Substitutions in a minibinder designed against peroxiredoxin

Target, peroxiredoxin: MDLAGRRFGLMLSTDPAHPNLQTAIGLSSAALTRGADVYLYLIDDGVAAVEDPRVQGLAERGAKLFVCAYGCQKRRLPLSERATNCGLVVLTDVINGTERFLALN

Starting binder, 82 residues: GKIVVDAVYSRDSDLETALAWIMILFPDAYADEQGSEVEVSYDLDEDAEEIGDNQYDVDFTITNLDTGEEIPGRMNVRLISN

Predicted structure:
């Protein structure tokens, strides 16, 4: 099924060692291959995945990559220059702007 | 381990439509680099439970058809209006 023009949102809150990271990357990649607009939001422990080469690879393929700035600050992680550092207003915009939104907690 | 999708918000009018294109992503997401054939399976009559107003728990299984390995999954789906 071709997903061109469909908007797909994904929130990842678990640390990079959790199996959810692989699920998030796989679903995002599959959606991109099918022509969807992909929005990936990293929050809580998931912020630590922002520099993962597979995550950056999704952004290079056109996915919109968002990272919770508060989550980074709380964990003493630097703000990435290769993602949109933002807060909960942007997460609300992603939820409201996508036709499907999945949360991986 | 089990795949858990804690929330799926969908703007479709019914559960079958909401699942139709989300569920096609799982085989692609779980195929290994060797090109393993992967199938997702679920039965809306047996594996979906309405747990609230327009909210469902849906059980599914991902099967690697080359090895026979199965990964159970569950998602919580909420149908939301525009």
């Amino acid at each position: 099924m071709d997903l061109a023009g469909r908007r797909f949102g994904l929130m990842l809150s678990t640390d990079p060692a959790h199996p959810n990271l692989q699920t998030a990357i796989g679903l995002s990649s599959a959606a991109l291959t099918r022509g969807a607009d992909v929005y990936l939001y990293l929050i809580d422990d998931g912020v630590a995945a922002v520099e993962d080469p597979r995550v950056q690879g999704l952004a290079e393929r056109g996915a919109k990559l968002f990272v919770c700035a508060y989550g980074c600050q709380k964990r003493r992680l630097p703000l990435s220059e290769r993602a949109t550092n933002c807060g909960l207003v942007v997460l609300t915009d992603v939820i409201n702007g996508t036709e499907r939104f999945l949360a991986l907690n | 381990g089990k795949i858990v999708v804690d929330a799926v918000y969908s703007r479709d009018s019914d559960l079958e439509t909401a699942l139709a294109w989300i569920m096609i992503l799982f085989p692609d997401a779980y195929a290994d680099e060797q090109g393993s054939e992967v199938e997702v399976s679920y039965d809306l009559d047996e594996d979906a439970e309405e747990i609230g107003d327009n909210q469902y728990d849906v059980d599914f299984t991902i099967t690697n058809l080359d090895t026979g390995e199965e990964i159970p999954g569950r998602m919580n789906v909420r149908l939301i209006s525009n």

The site had two parts. The binder's first strand paired with target strand R100 to L104, and the following loop reached target I95 to R100. The binder's first helix lay across a largely nonpolar patch formed by target L3, F8, L27, A30, A31 and L102, with target T23 and R34 at its rim. All structures and outcomes here were computed, and none was verified by experiment.

Round 1 tested L25S, and the predicted interface was worse than that of the starting design. In the binder helix, L25 had rested against target F8, A30 and A31, whereas serine only grazed target L27, A30 and R34. A small polar side chain probably left this nonpolar patch underfilled.

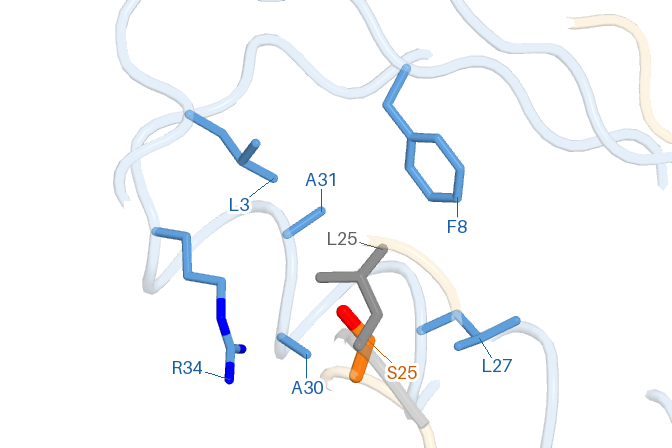
Binder L25S beside target F8, A30 and A31, with the old side chain in gray, the new one in orange and target residues in blue. Dashes in these pictures mark polar contacts in a single prediction; a bond that most other predictions lack is treated as absent in the text.

In round 2, the L25F variant lost to the starting design on predicted affinity. Phenylalanine kept the leucine's partners and also reached target L3 and R34, but binder I22 lost its packing against target L102. The ring may have been too bulky for the helix to sit closely, suggesting that fit mattered as well as hydrophobicity.

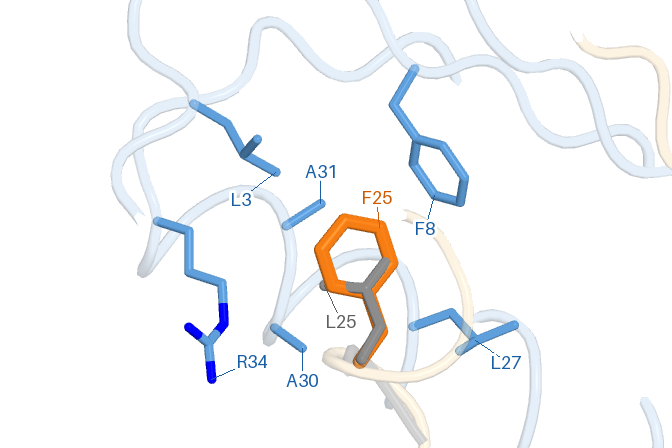
Binder L25F among target L3, F8, A30, A31 and R34.

Round 3 combined S10E and I22Q, and modelled binding suffered. In the binder loop, S10 had hydrogen-bonded to target R100, while glutamate merely brushed target N96, T98 and E99. In the helix, glutamine gave up most of the isoleucine's packing against target R100 and L102. Either an acid near target E99 or a polar group in a hydrophobic contact could have been responsible.

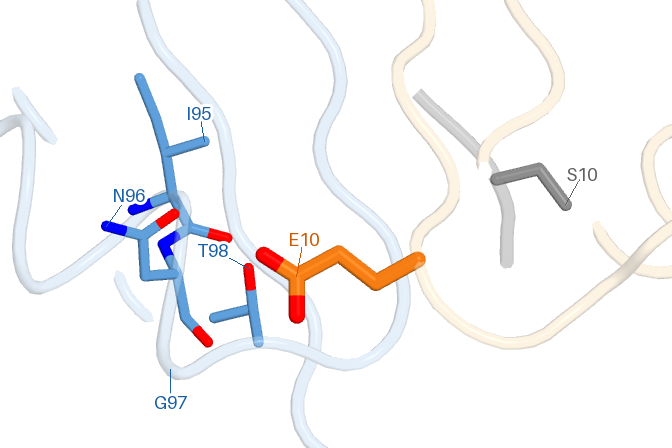
Binder S10E near target I95 to T98, with the old binder laid onto the new pose.

Round 4, A18L with I24V, read as a probable loss in predicted affinity. Both positions lay in the binder helix. Leucine packed against target R100, which alanine had hardly reached, and valine retained contact with target M1 and R34. Hydrogen bonds from binder S10 to target R100 and from binder D6 to the backbone of target N105 disappeared, which may have outweighed the added packing.

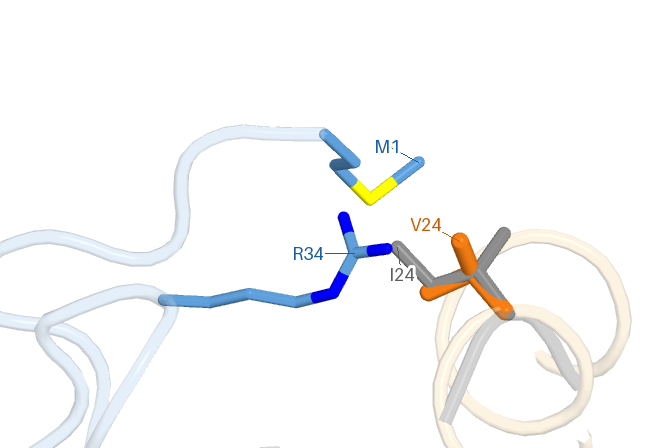
Binder I24V beside target M1 and R34.

Round 5 introduced L25K and Y30Q, and the computed interface was far worse than the starting one. The variant could not be placed reliably, so its contacts were unknown. Lysine would have brought a charge to the patch around target F8, and glutamine might not have reproduced the hydrogen bond from binder Y30 to target T23.

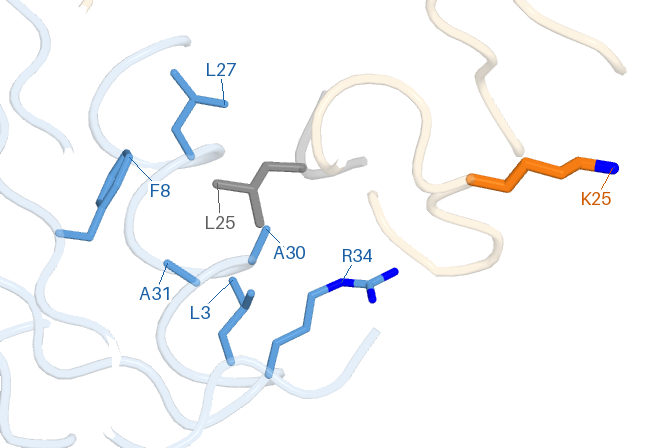
Binder L25K near target F8, A30 and A31, with the variant laid onto the earlier design's pose.

In round 6, the variant with L25A and Y30L lost heavily to the starting design on expected affinity. Again, no dependable binding arrangement emerged. Alanine was probably too short to cover target F8, A30 and A31, and a leucine side chain could not hydrogen-bond to target T23, though the two effects were not separable.

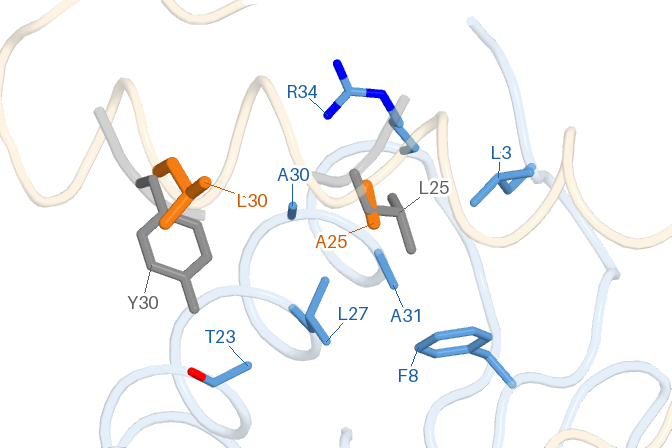
Binder L25A and Y30L with target F8, T23, L27, A30 and A31.

With A7Y and F26Y in round 7, predicted binding suffered badly. On the binder strand, Y7 kept the backbone hydrogen bond to target A103 and added packing there, while Y26 in the helix still lay against target L27. Elsewhere, binder D6 lost its bond to the target N105 backbone, binder S10 its bond to target R100, and binder I22 its packing against target L102. The added bulk may have shifted the binder.

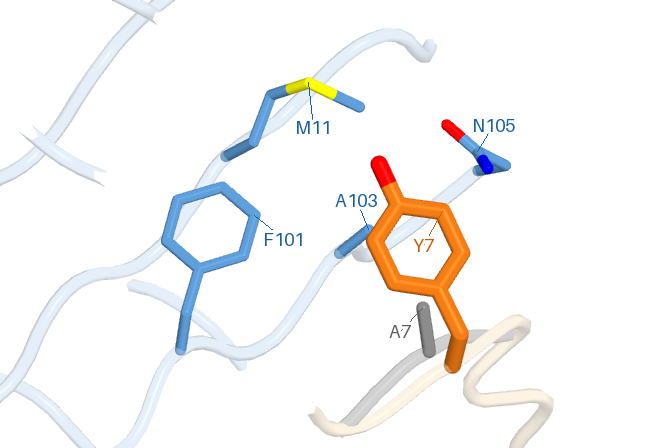
Binder A7Y near target M11, F101, A103 and N105.

Round 8, R11D, read as a large gain in predicted affinity. In the binder loop, R11 had hydrogen-bonded to the backbone of target I95, N96, T98 and E99. Aspartate instead formed a salt bridge with target R100. The strand pairing also changed: binder V8 and S10 gained backbone bonds to target F101 and E99, respectively, while binder A7 lost its bond to target A103. Binder Y9 now packed against target R100, and binder D6 loosened its contact with target N105. Complementing the charge of target R100 plausibly favored this arrangement. R11D was carried forward as the best design so far.

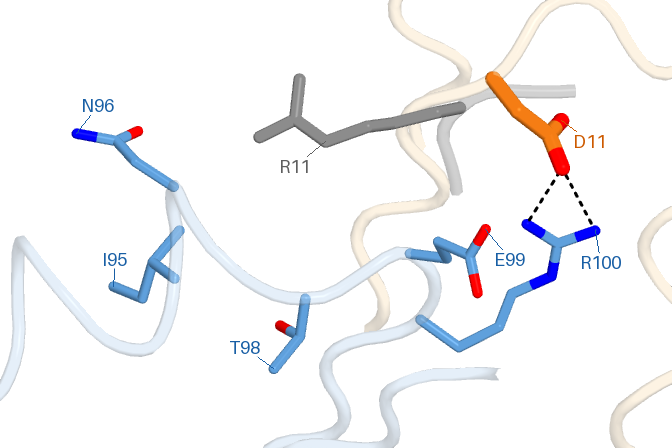
Binder R11D with target I95, N96, T98, E99 and R100.

Round 9 added V4L, and the modelled interface was far worse than that of the best design so far. On the binder strand, valine had only skimmed target A103 and L104, and leucine only skimmed the latter. Binder I22 lost contact with target F8, and binder E33 met target Q22. These changes did not explain so large a loss.

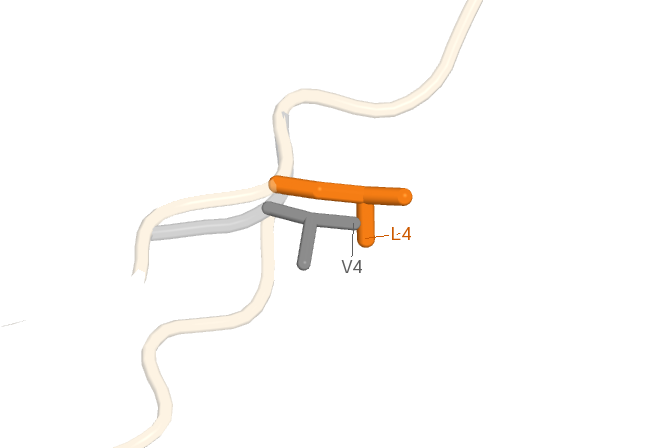
Binder V4L, with no target residue close enough to be drawn.

In round 10, the variant with A7F and I22L fell far behind the best design so far on computed affinity. Binder F7 regained a backbone bond to target A103, but binder S10 lost its own to target E99. Binder I22 had packed against target F8, R100 and L102, and leucine kept only the last. Either altered strand pairing or the different branching of leucine could have contributed.

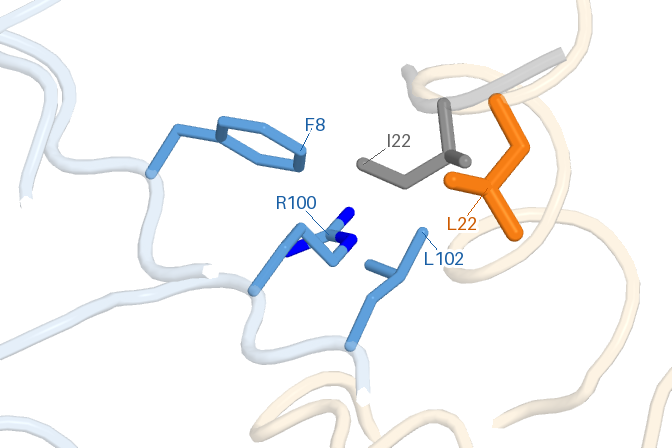
Binder I22L beside target F8, R100 and L102.

With D6S and Y9V in round 11, predicted binding improved. On the binder strand, serine preserved the backbone bond to target A103 but dropped the aspartate's hydrogen bond to target N105. Valine packed against target R100 as tyrosine had, and binder I22 lost contact with target F8. The contacts did not account for the gain, and neither substitution was tested alone. Both were carried forward with R11D.

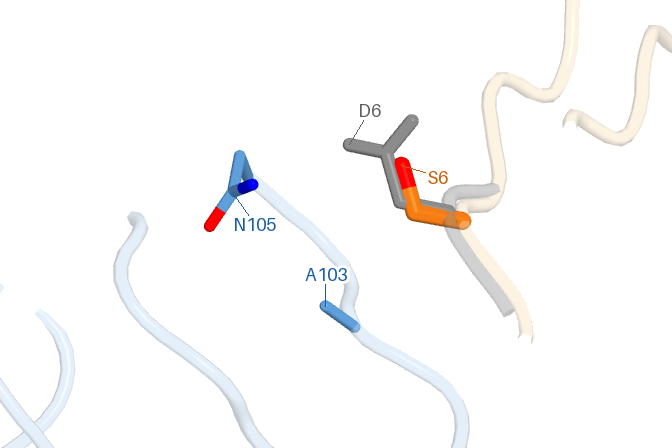
Binder D6S beside target A103 and N105.

Round 12, S10N, probably made no real difference to predicted affinity. In the binder loop, asparagine kept the backbone bond to target E99, packed against that residue and added hydrogen bonds to the backbone of target I95 and T98. Such polar contacts may only have repaid the cost of removing water from the amide. Serine was retained.

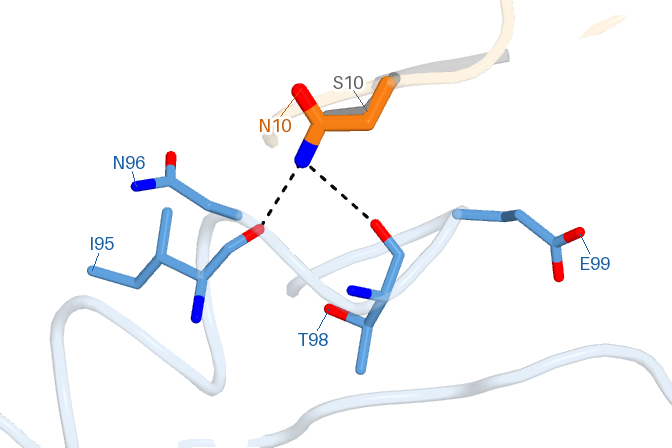
Binder S10N with target I95, N96, T98 and E99.

Round 13 tested A18G, and the predicted interface was far worse than that of the best design so far. Alanine had made only marginal contact with target R100, and the glycine variant had no reliable placement. Because glycine favors a flexible backbone, the loss more likely reflected a destabilized binder helix than a missing contact.

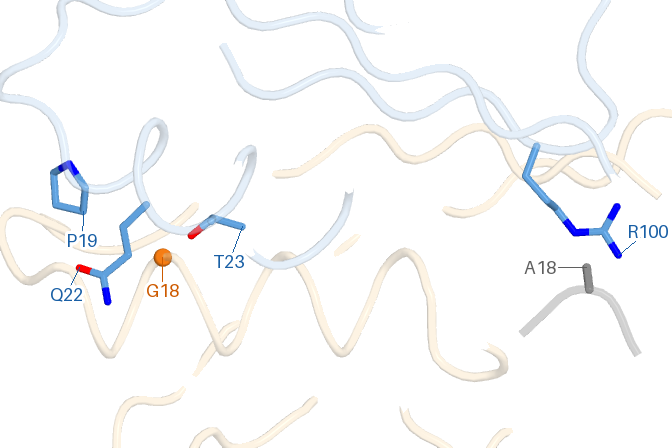
Binder A18G near target P19, Q22, T23 and R100, with the variant laid onto the earlier design's pose.

In round 14, the variant with A7L and D11E trailed the best design so far on modelled affinity. Leucine added packing against target R100 and L102. Glutamate kept the salt bridge to target R100, but its longer side chain brought negative charge close to target E99. Binder S13 lost its hydrogen bond to target R100, and binder I22 its packing there. Charge repulsion and crowding by leucine were both plausible causes.

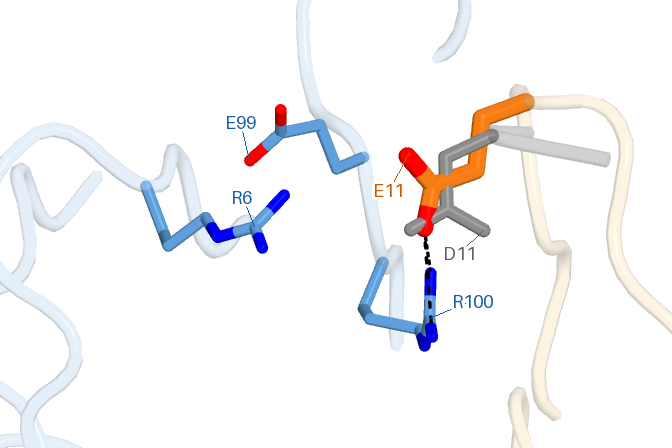
Binder D11E with target R6, E99 and R100.

With V8M in round 15, computed binding was essentially unaffected. Methionine maintained the strand's backbone bond to target F101 and reached target I95, while binder W21 lost contact with target R6. The backbone pairing may have mattered more here than the side chain. Valine was retained.

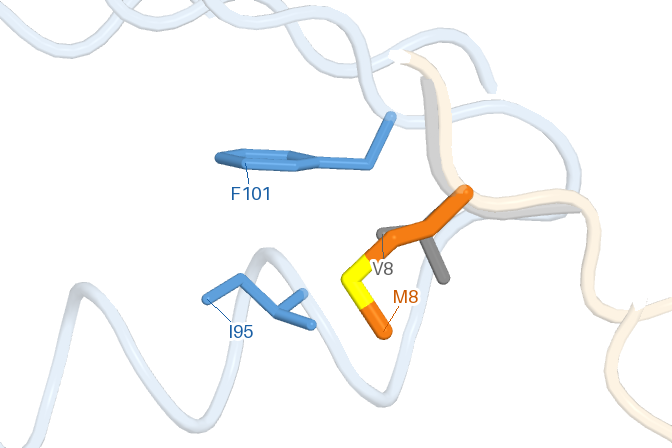
Binder V8M beside target I95 and F101.

Round 16, I24K with Y30Q, read as a probable loss in predicted affinity. Binder I24 had packed against target M1 and R34. Lysine kept the R34 contact and added a backbone hydrogen bond there, but left target M1 and set two positive charges close together. Glutamine made no lasting contact, whereas binder Y30 had both packed against and hydrogen-bonded to target T23. Either change could have explained the result.

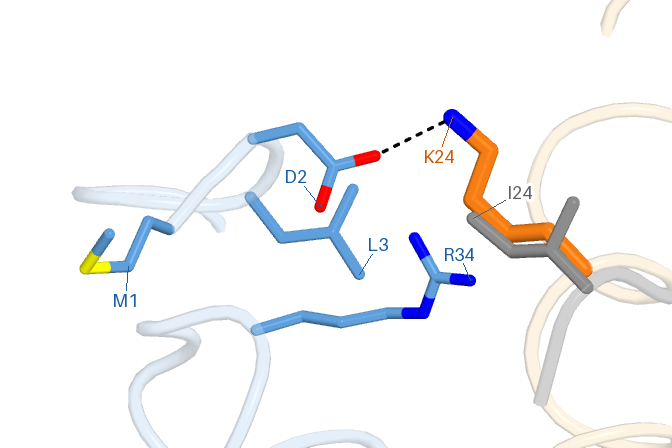
Binder I24K near target M1, D2, L3 and R34.

The best design overall came from round 11. It carried D6S, Y9V and R11D, had a confidently modelled interface, and was predicted to bind far better than the starting design.

Final binder: GKIVVSAVVSDDSDLETALAWIMILFPDAYADEQGSEVEVSYDLDEDAEEIGDNQYDVDFTITNLDTGEEIPGRMNVRLISN

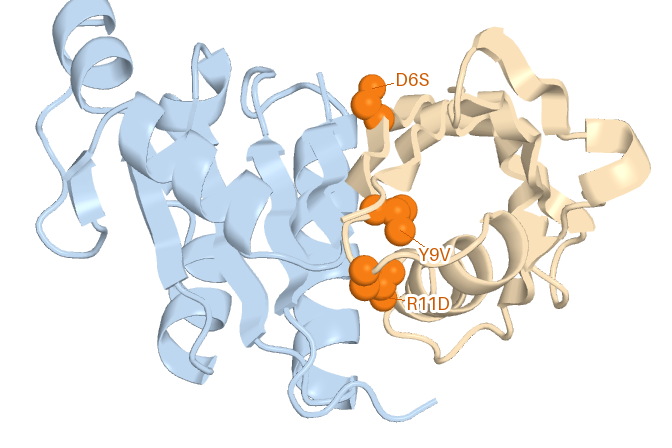
The final complex, with the target in pale blue, the binder in pale orange and the side chains from D6S, Y9V and R11D as orange spheres.

The predictions favored a binder whose backbone at positions 6, 8 and 10 paired with target A103, F101 and E99, followed by a short acidic side chain at position 11 for target R100. That aspartate gave the only gain traceable to a single substitution, and binder V9, S13, W21 and I22 also met the same arginine. Methionine at binder position 8 and asparagine at 10 were tolerated without benefit.

In the binder helix, the predictions favored a medium aliphatic side chain at position 25, with leucine preferred to serine or phenylalanine against target F8, A30 and A31. Nonpolar binder W21, I22, I24, F26 and A29 covered the surrounding surface, and binder Y30 hydrogen-bonded to target T23. They disfavored glycine at binder position 18 and leucine at 4. On weaker evidence from paired substitutions, they also disfavored bulk at binder position 7, replacement of binder I22, I24 or Y30, and like charges beside target E99 or R34.